The target is a sensor histidine kinase from Actinomycetes.

Target sequence: MRIDLDESVTDGAKAPGATGRTAYRVVQEALTNARKHAPGQPVTITVHGAPGAGLTVEVTNPVPEGTRPRVPGGELGLIGLQERAALVGGALTYGRHGQTHRVQARLPWPA

Starting nanobody, numbered sequentially along the chain: EVQLVESGGGLVQAGGSLRLSCVASGITIRRILVAWYRQPPGNERDWVATIIGGLPLYADSVKGRFTVSRDNAKNTLYLQMNSLEPEDTATYYCWDNTNRIWGQGTLVTVSS

The predicted pose of the binder on its target:
Amino acid sequence: MRIDLDESVTDGAKAPGATGRTAYRVVQEALTNARKHAPGQPVTITVHGAPGAGLTVEVTNPVPEGTRPRVPGGELGLIGLQERAALVGGALTYGRHGQTHRVQARLPWPA
Amino acid sequence: EVQLVESGGGLVQAGGSLRLSCVASGITIRRILVAWYRQPPGNERDWVATIIGGLPLYADSVKGRFTVSRDNAKNTLYLQMNSLEPEDTATYYCWDNTNRIWGQGTLVTVSS
């Protein structure tokens, strides 16, 4: 598995610990899912955010044409993280968008 | 062959500082998800810090005192630890989440 990182960080300001831990857990679980369901495909991680604007973390991987859609409910880790993201005031979404599977978390980062 | 080698641990008085290094070989550290963990005596390994896309992220217990950074030319992840407290005593590990590989660890002991 190969990871391509897209850096879009405006200030390097420190996010709240709950936001940071949740972001890290989302990336970990998204990588685990990509390893299981798209072995050998590259994975792109995009991170951006700032105080007042929130923190957005996105993990995407290709879904080759002709591949049957994955069943998101088969990945209990992402369901649990979706609940944890909500508890800290954020949101987690995941699913297929065209030929790309996408996991996205939007997490609070107060001004 | 992928390896992570931690160094820089030692004995330090409370209030002191240490800088840990994690040198990667067989992989390009910029292209993996890598993190610092620590294992206090008799306890589980706990997440400490990571860099995701240039953004450093920290556990609350170390925020403001520890700084994670990366030197891509040296293929090295650093942890600068300032204002050390006795509860920071632990073996510190570098974790490559991408390849699921731990380093051997480096012991940090903070005395009162």
């Amino acid at each position: 598995m190969r990871i391509d990182l897209d850096e879009s960080v405006t200030d390097g300001a420190k996010a709240p610990g709950a936001t940071g831990r949740t972001a890290y857990r989302v990336v970990q679980e998204a990588l685990t899912n990509a390893r299981k369901h798209a072995p050998g495909q590259p994975v792109t991680i995009t991170v951006h955010g700032a105080p007042g604007a929130g923190l957005t973390v996105e993990v995407t991987n290709p879904v080759p044409e002709g591949t049957r859609p994955r069943v998101p409910g088969g990945e209990l880790g992402l369901i649990g993280l979706q609940e944890r993201a909500a508890l800290v005031g954020g949101a987690l979404t995941y699913g297929r968008h065209g030929q790309t599977h996408r996991v996205q978390a939007r997490l609070p980062w107060p001004a | 062959e992928v390896q992570l080698v931690e160094s820089g641990g030692g004995l330090v008085q409370a209030g002191g500082s240490l800088r840990l290094s994690c040198v990667a070989s067989g992989i390009t550290i910029r292209r993996i998800l890598v993190a610092w963990y620590r294992q206090p005596p008799g306890n589980e390994r706990d997440w400490v810090a990571t860099i995701i896309g240039g953004l450093p992220l920290y556990a609350d217990s170390v925020k403001g005192r520890f700084t994670v950074s990366r030197d891509n030319a040296k293929n090295t992840l650093y942890l600068q630890m300032n204002s050390l407290e006795p509860e920071d005593t632990a073996t510190y590990y570098c974790w490559d989440n991408t390849n699921r590989i731990w380093g051997q660890g480096t012991l940090v002991t903070v005395s009162s």

Structures and binding outcomes here are all predictions from computer models, not measurements.

## Round 1: CDR2 and CDR3

The nanobody receives I52->W and T98->D. I52 rests against target V27 and V47, while T98 touches target I3 and hydrogen-bonds to R35 through its backbone. The pair brings a large predicted loss. No reliable pose emerges; tryptophan may be too bulky here, or aspartate may suit the greasy I3 poorly.

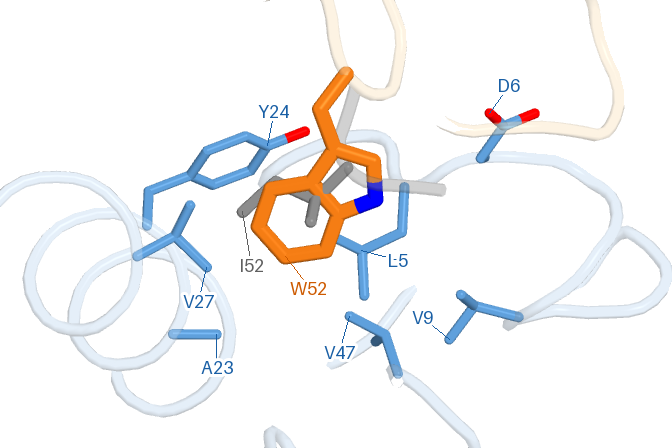
I52->W near target V27 and V47, with the old side chain gray, the new one orange and target residues blue. Dashes in these pictures mark polar contacts in a single prediction; the text goes by what most predictions agree on, which may be fewer bonds.

## Round 2: Facing a helix

Back on the starting design, T50->L and L57->W replace residues touching target Y24 and G20, respectively. This ranks far lower. The model again cannot place the nanobody confidently, perhaps because larger side chains crowd the helix.

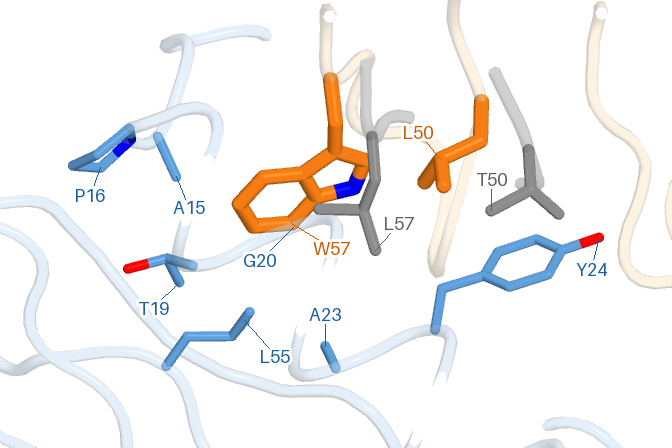
T50->L and L57->W near target G20 and Y24.

## Round 3: Neighbors in CDR2

L55->I alters a contact with target V9, V47 and L55, and P56->S replaces a proline grazing target G12. Together they are predicted to impair binding. S56 gains a backbone bond to target A15, but I55 leaves target L55 and binder D60 loses its bond to G17. Leucine's shape may fit better.

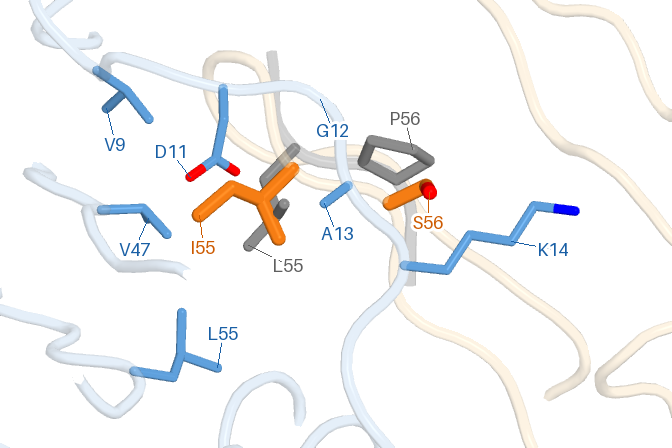
L55->I and P56->S near target V9, G12 and V47.

## Round 4: Flexible side chains

The changes are L33->M, G54->Q and L55->M. L33 meets target Y24, V27, Q28 and L31, G54 brushes E7, and binder L55 sits as before. The modelled interaction gets weaker. M55 keeps leucine's partners, but M33 retains only Y24 and V27, Q54 finds no lasting partner, and binder I52 leaves V47. Thinner packing probably contributes.

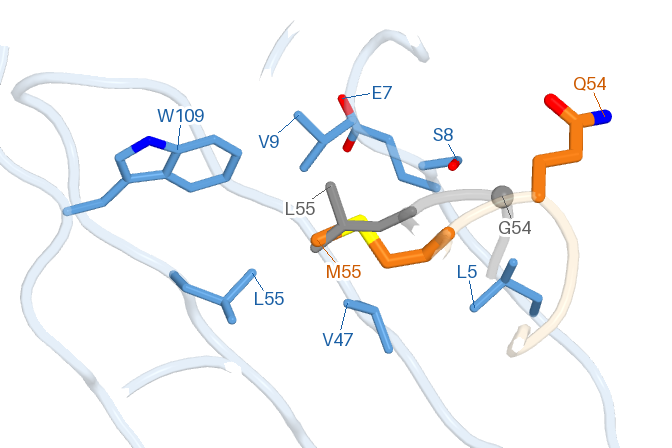
G54->Q and L55->M near target E7, V9 and V47.

## Round 5: Two aspartates

Y58->D replaces a tyrosine skimming target G17. N97->D replaces an asparagine bonded to target Q28 and, by its backbone, R35. A predicted gain makes this the best design so far. D58 forms a salt bridge with target K14, and D97 adds a hydrogen bond to Y24. Either could outweigh binder K63's lost bond to A15.

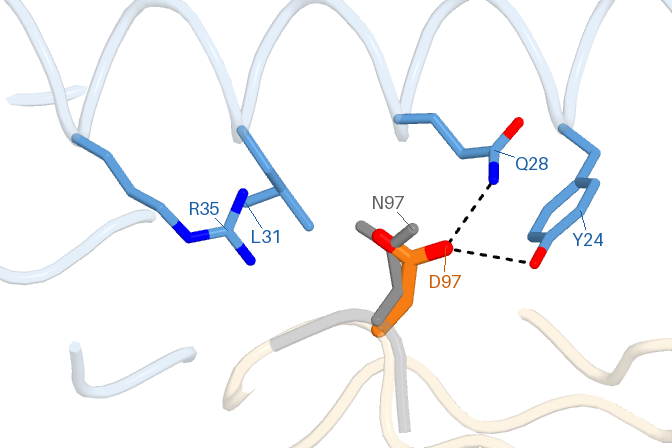
N97->D near target Y24, Q28 and R35.

## Round 6: Redistributing bulk

Next come R31->W, T50->W and I52->V. In this model, R31 lies near the like-charged target R2, T50 touches Y24, and I52 touches V47. They are expected to hurt badly. W31 lies against R2, V52 keeps V47, and W50 spreads over A23, Y24 and V27. Binder L33 loses Y24, suggesting that W50 displaces a neighbor.

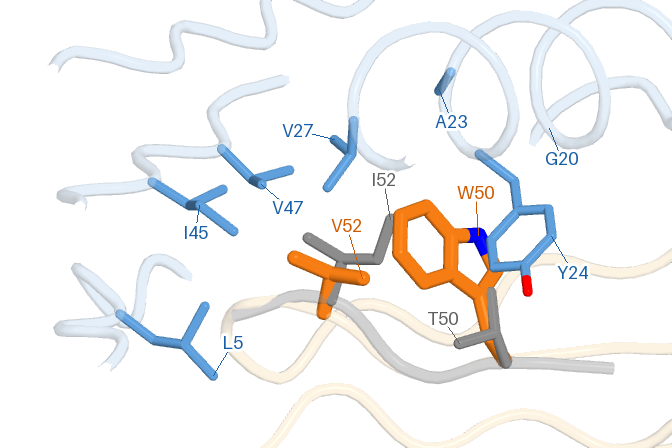
T50->W and I52->V near target Y24, V27 and V47.

## Round 7: Two arginines

R31->K and R100->D replace residues near the positive target R2 and R35, respectively. The variant ranks lower. K31 only grazes target I3, and D100 makes no lasting contact. Aspartate may be too short to reach R35.

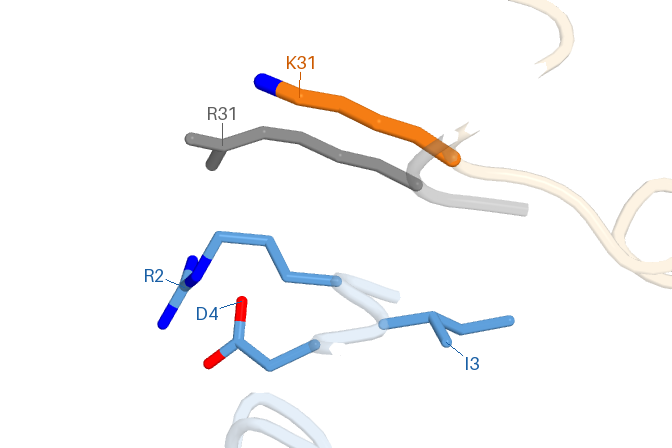
R31->K near target R2, I3 and D4.

## Round 8: CDR2 and a charge reversal

This round combines I52->M, G54->K, P56->L and R100->E. I52 touches target V47, G54 and P56 lack stable partners, and R100 faces R35. The set is predicted to improve binding and is carried forward.

M52 spans target Y24, V27 and V47, and K54 lies along the acidic E7 and D11. L56 has a backbone NH, which proline lacks, and bonds to the backbone at A13 and A15. E100 turns repulsion into a salt bridge with R35. Each plausibly helps, though none is isolated.

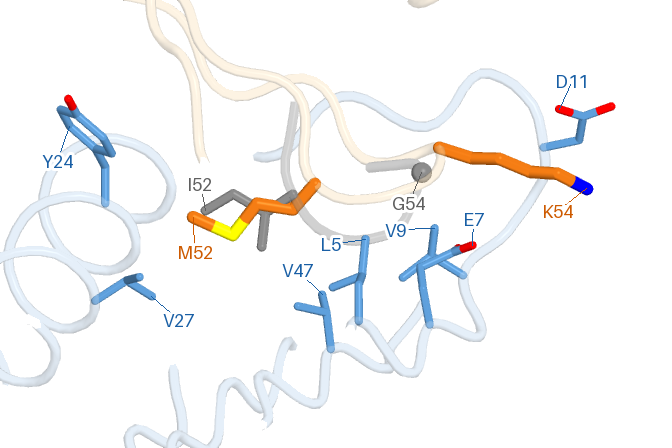
I52->M and G54->K near target E7, D11, V27 and V47.

## Round 9: A ring and an amide

L57->F alters a contact with target G20 and Y24, while D97->Q replaces a residue bonded to Y24, Q28 and R35. Predicted binding is essentially unchanged, and neither is kept. Both new residues give up Y24, but F57 reaches target A15, V47 and L55, and Q97 reaches L31. These exchanges may cancel.

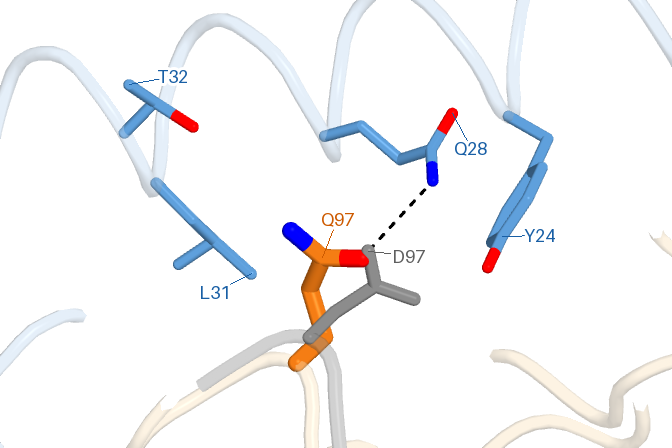
D97->Q near target Y24, Q28 and L31.

## Round 10: CDR1 and CDR2

The changes are L33->M, G53->N and L57->Y. L33 now touches target L31, G53 brushes L5 and E7, and L57 meets G20 and Y24. A large predicted loss follows. N53 bonds to E7 and M33 reaches Y24 and V27, but Y57 leaves Y24. Binder R31 loses the bonds it now makes to I3 and D4, hinting at an unfavorable shift.

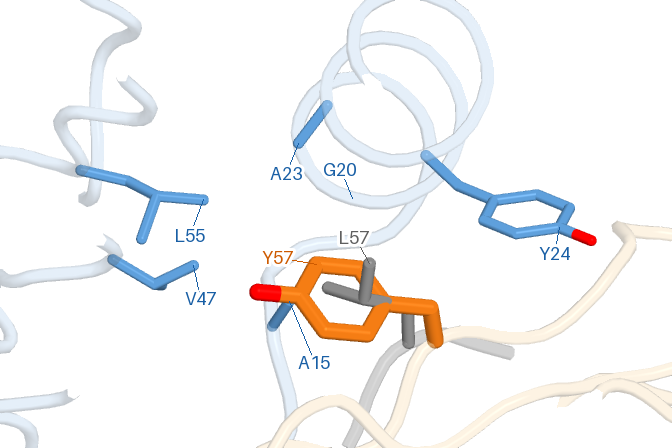
L57->Y near target A15, G20 and Y24.

## Round 11: Two leucines

L33->V and L57->M revisit the residues touching target L31 and the G20/Y24 patch. The modelled interaction gets stronger, so both stay. V33 makes only light contacts and M57 keeps leucine's partners, which explains little. Binder K54 gains a backbone bond to E7 and contact with T10, so CDR2 may settle better.

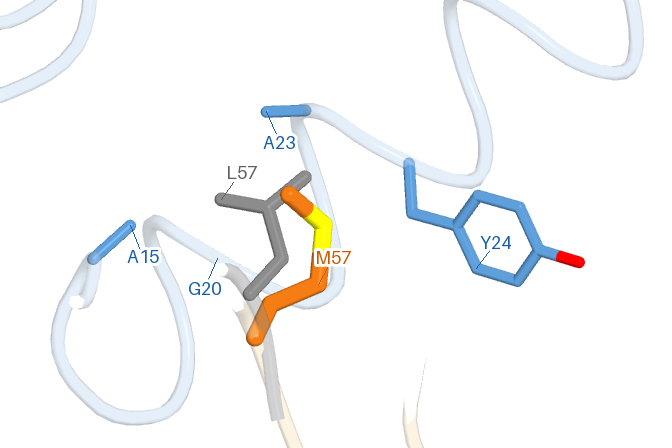
L57->M near target G20 and Y24.

## Round 12: Around the loop

R30->K and G53->Y replace residues grazing target L5, with G53 also near E7. K54->F replaces a lysine running along target E7 and V9 through G12. The result ranks much lower. K30 remains peripheral and Y53 meets L5, while F54 has only T10 and a backbone bond to A13. Losing lysine's fit to this acidic stretch is a likely cost.

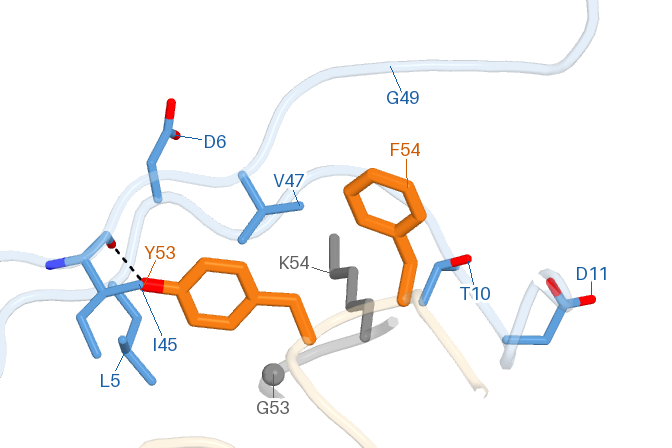
G53->Y and K54->F near target L5, T10 and D11.

## Round 13: Two packing positions

T50->I alters a contact with target Y24. L55->F replaces a leucine nestled among target A13, A15, V47, L55 and W109. This is predicted to impair binding severely. I50 keeps Y24, but F55 trades A13 and W109 for V9 and G20. Binder K54 loses T10, D11 and G12, so the ring may dislodge its neighbor.

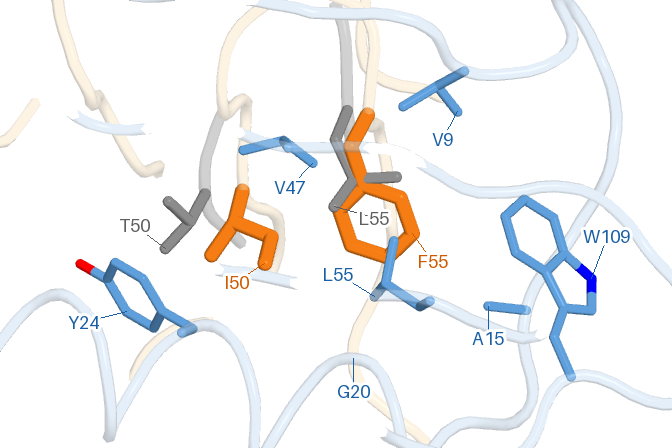
T50->I and L55->F near target Y24, V47 and W109.

## Round 14: Three larger side chains

R31->W and D58->E replace residues salt-bridged to target D4 and K14, while L55->W enlarges that same nestled leucine. The combination is expected to hurt. W55 touches many residues, yet both bridges vanish and binder K54's packing on E7, T10 and D11 goes too. Glutamate's charge alone apparently cannot reproduce aspartate's fit.

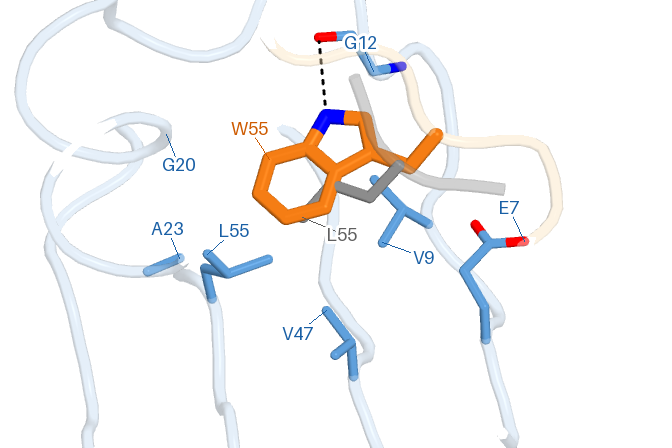
L55->W near target V9, G12 and V47.

## Round 15: Along CDR2

K54->G, M57->F and D58->P alter the contacts with the target's E7–G12 stretch, G20/Y24 and K14, respectively. The outcome is a predicted loss. G54 keeps only its backbone bond to G12, F57 leaves Y24, and P58 finds no partner. Since F57 was tolerated in round 9, the missing charged side chains seem likelier causes.

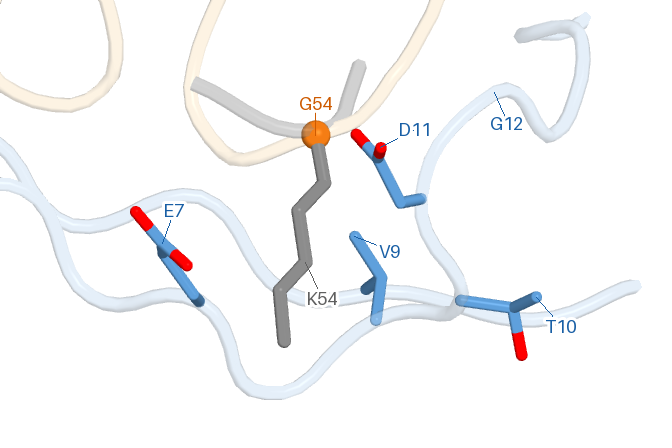
K54->G near target E7, D11 and G12.

## Round 16: Smaller side chains

The changes are R31->Q, I32->S and T98->G. R31 bridges to target D4, I32 has no regular partner, and T98 touches M1 and I3 while its backbone bonds to R35. The design ranks higher and becomes the best so far. Q31 and S32 merely brush the target, G98 keeps the backbone bond, and binder M52 regains Y24. These contacts do not clearly explain the gain.

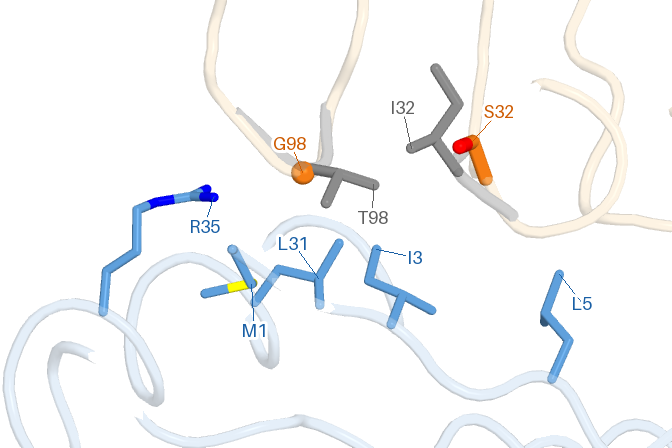
I32->S and T98->G near target I3, L5 and R35.

## Round 17: Aromatics and an acid

M52->W alters the packing against target Y24, V27 and V47. D97->W, G98->F and E100->D replace three residues bonded to target R35, with D97 also holding Y24 and Q28. The modelled interaction gets much weaker. No dependable pose remains, possibly because the rings crowd the interface and remove D97's polar bonds.

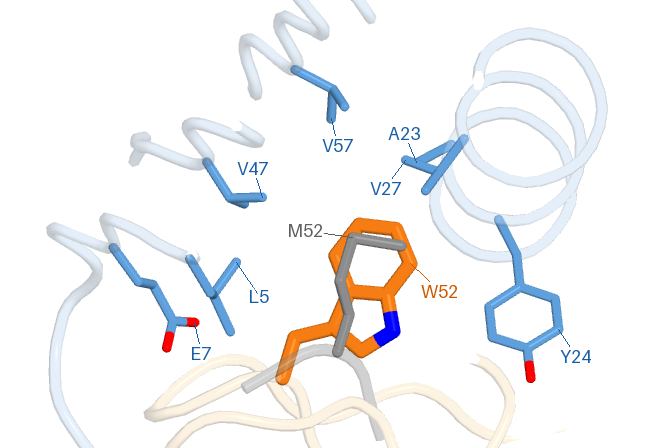
M52->W near target Y24, V27 and V47.

## What this target wants

The best design overall comes from round 16 and carries the changes from rounds 5, 8, 11 and 16. Its predicted interface is confident, and it ranks far above the start.

Final sequence: EVQLVESGGGLVQAGGSLRLSCVASGITIRQSVVAWYRQPPGNERDWVATIMGKLLMDADSVKGRFTVSRDNAKNTLYLQMNSLEPEDTATYYCWDDGNEIWGQGTLVTVSS

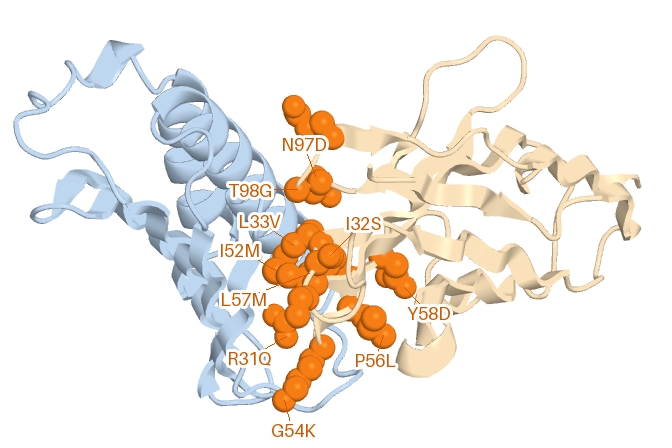
The final complex, with the target pale blue, the nanobody pale orange and side chains that differ from the start as orange spheres.

The predictions favor surrounding target Y24 with binder V33, W47, T50, M52 and M57, while Y37 and D97 hydrogen-bond to Y24 and Q28. Flexible methionines appear to suit 52 and 57, and leucine at 55 fits the hydrophobic patch around target V47 and W109.

They also favor matched charges: binder K54 along target E7 and D11, D58 with K14, and E100 with R35, supported by framework bridges from D60 to R21 and R70 to D11. Length seems to matter, with aspartate preferred at 58 and glutamate at 100. Backbone bonds from binder 54 and 56 hold the target's G12–A15 loop, arguing against proline at 56, and those from 97 and 98 hold R35.

The models discourage enlarging binder T50 or G53, replacing L55, and putting tryptophan at 52. Every round combines changes, so these preferences for individual positions remain inferences.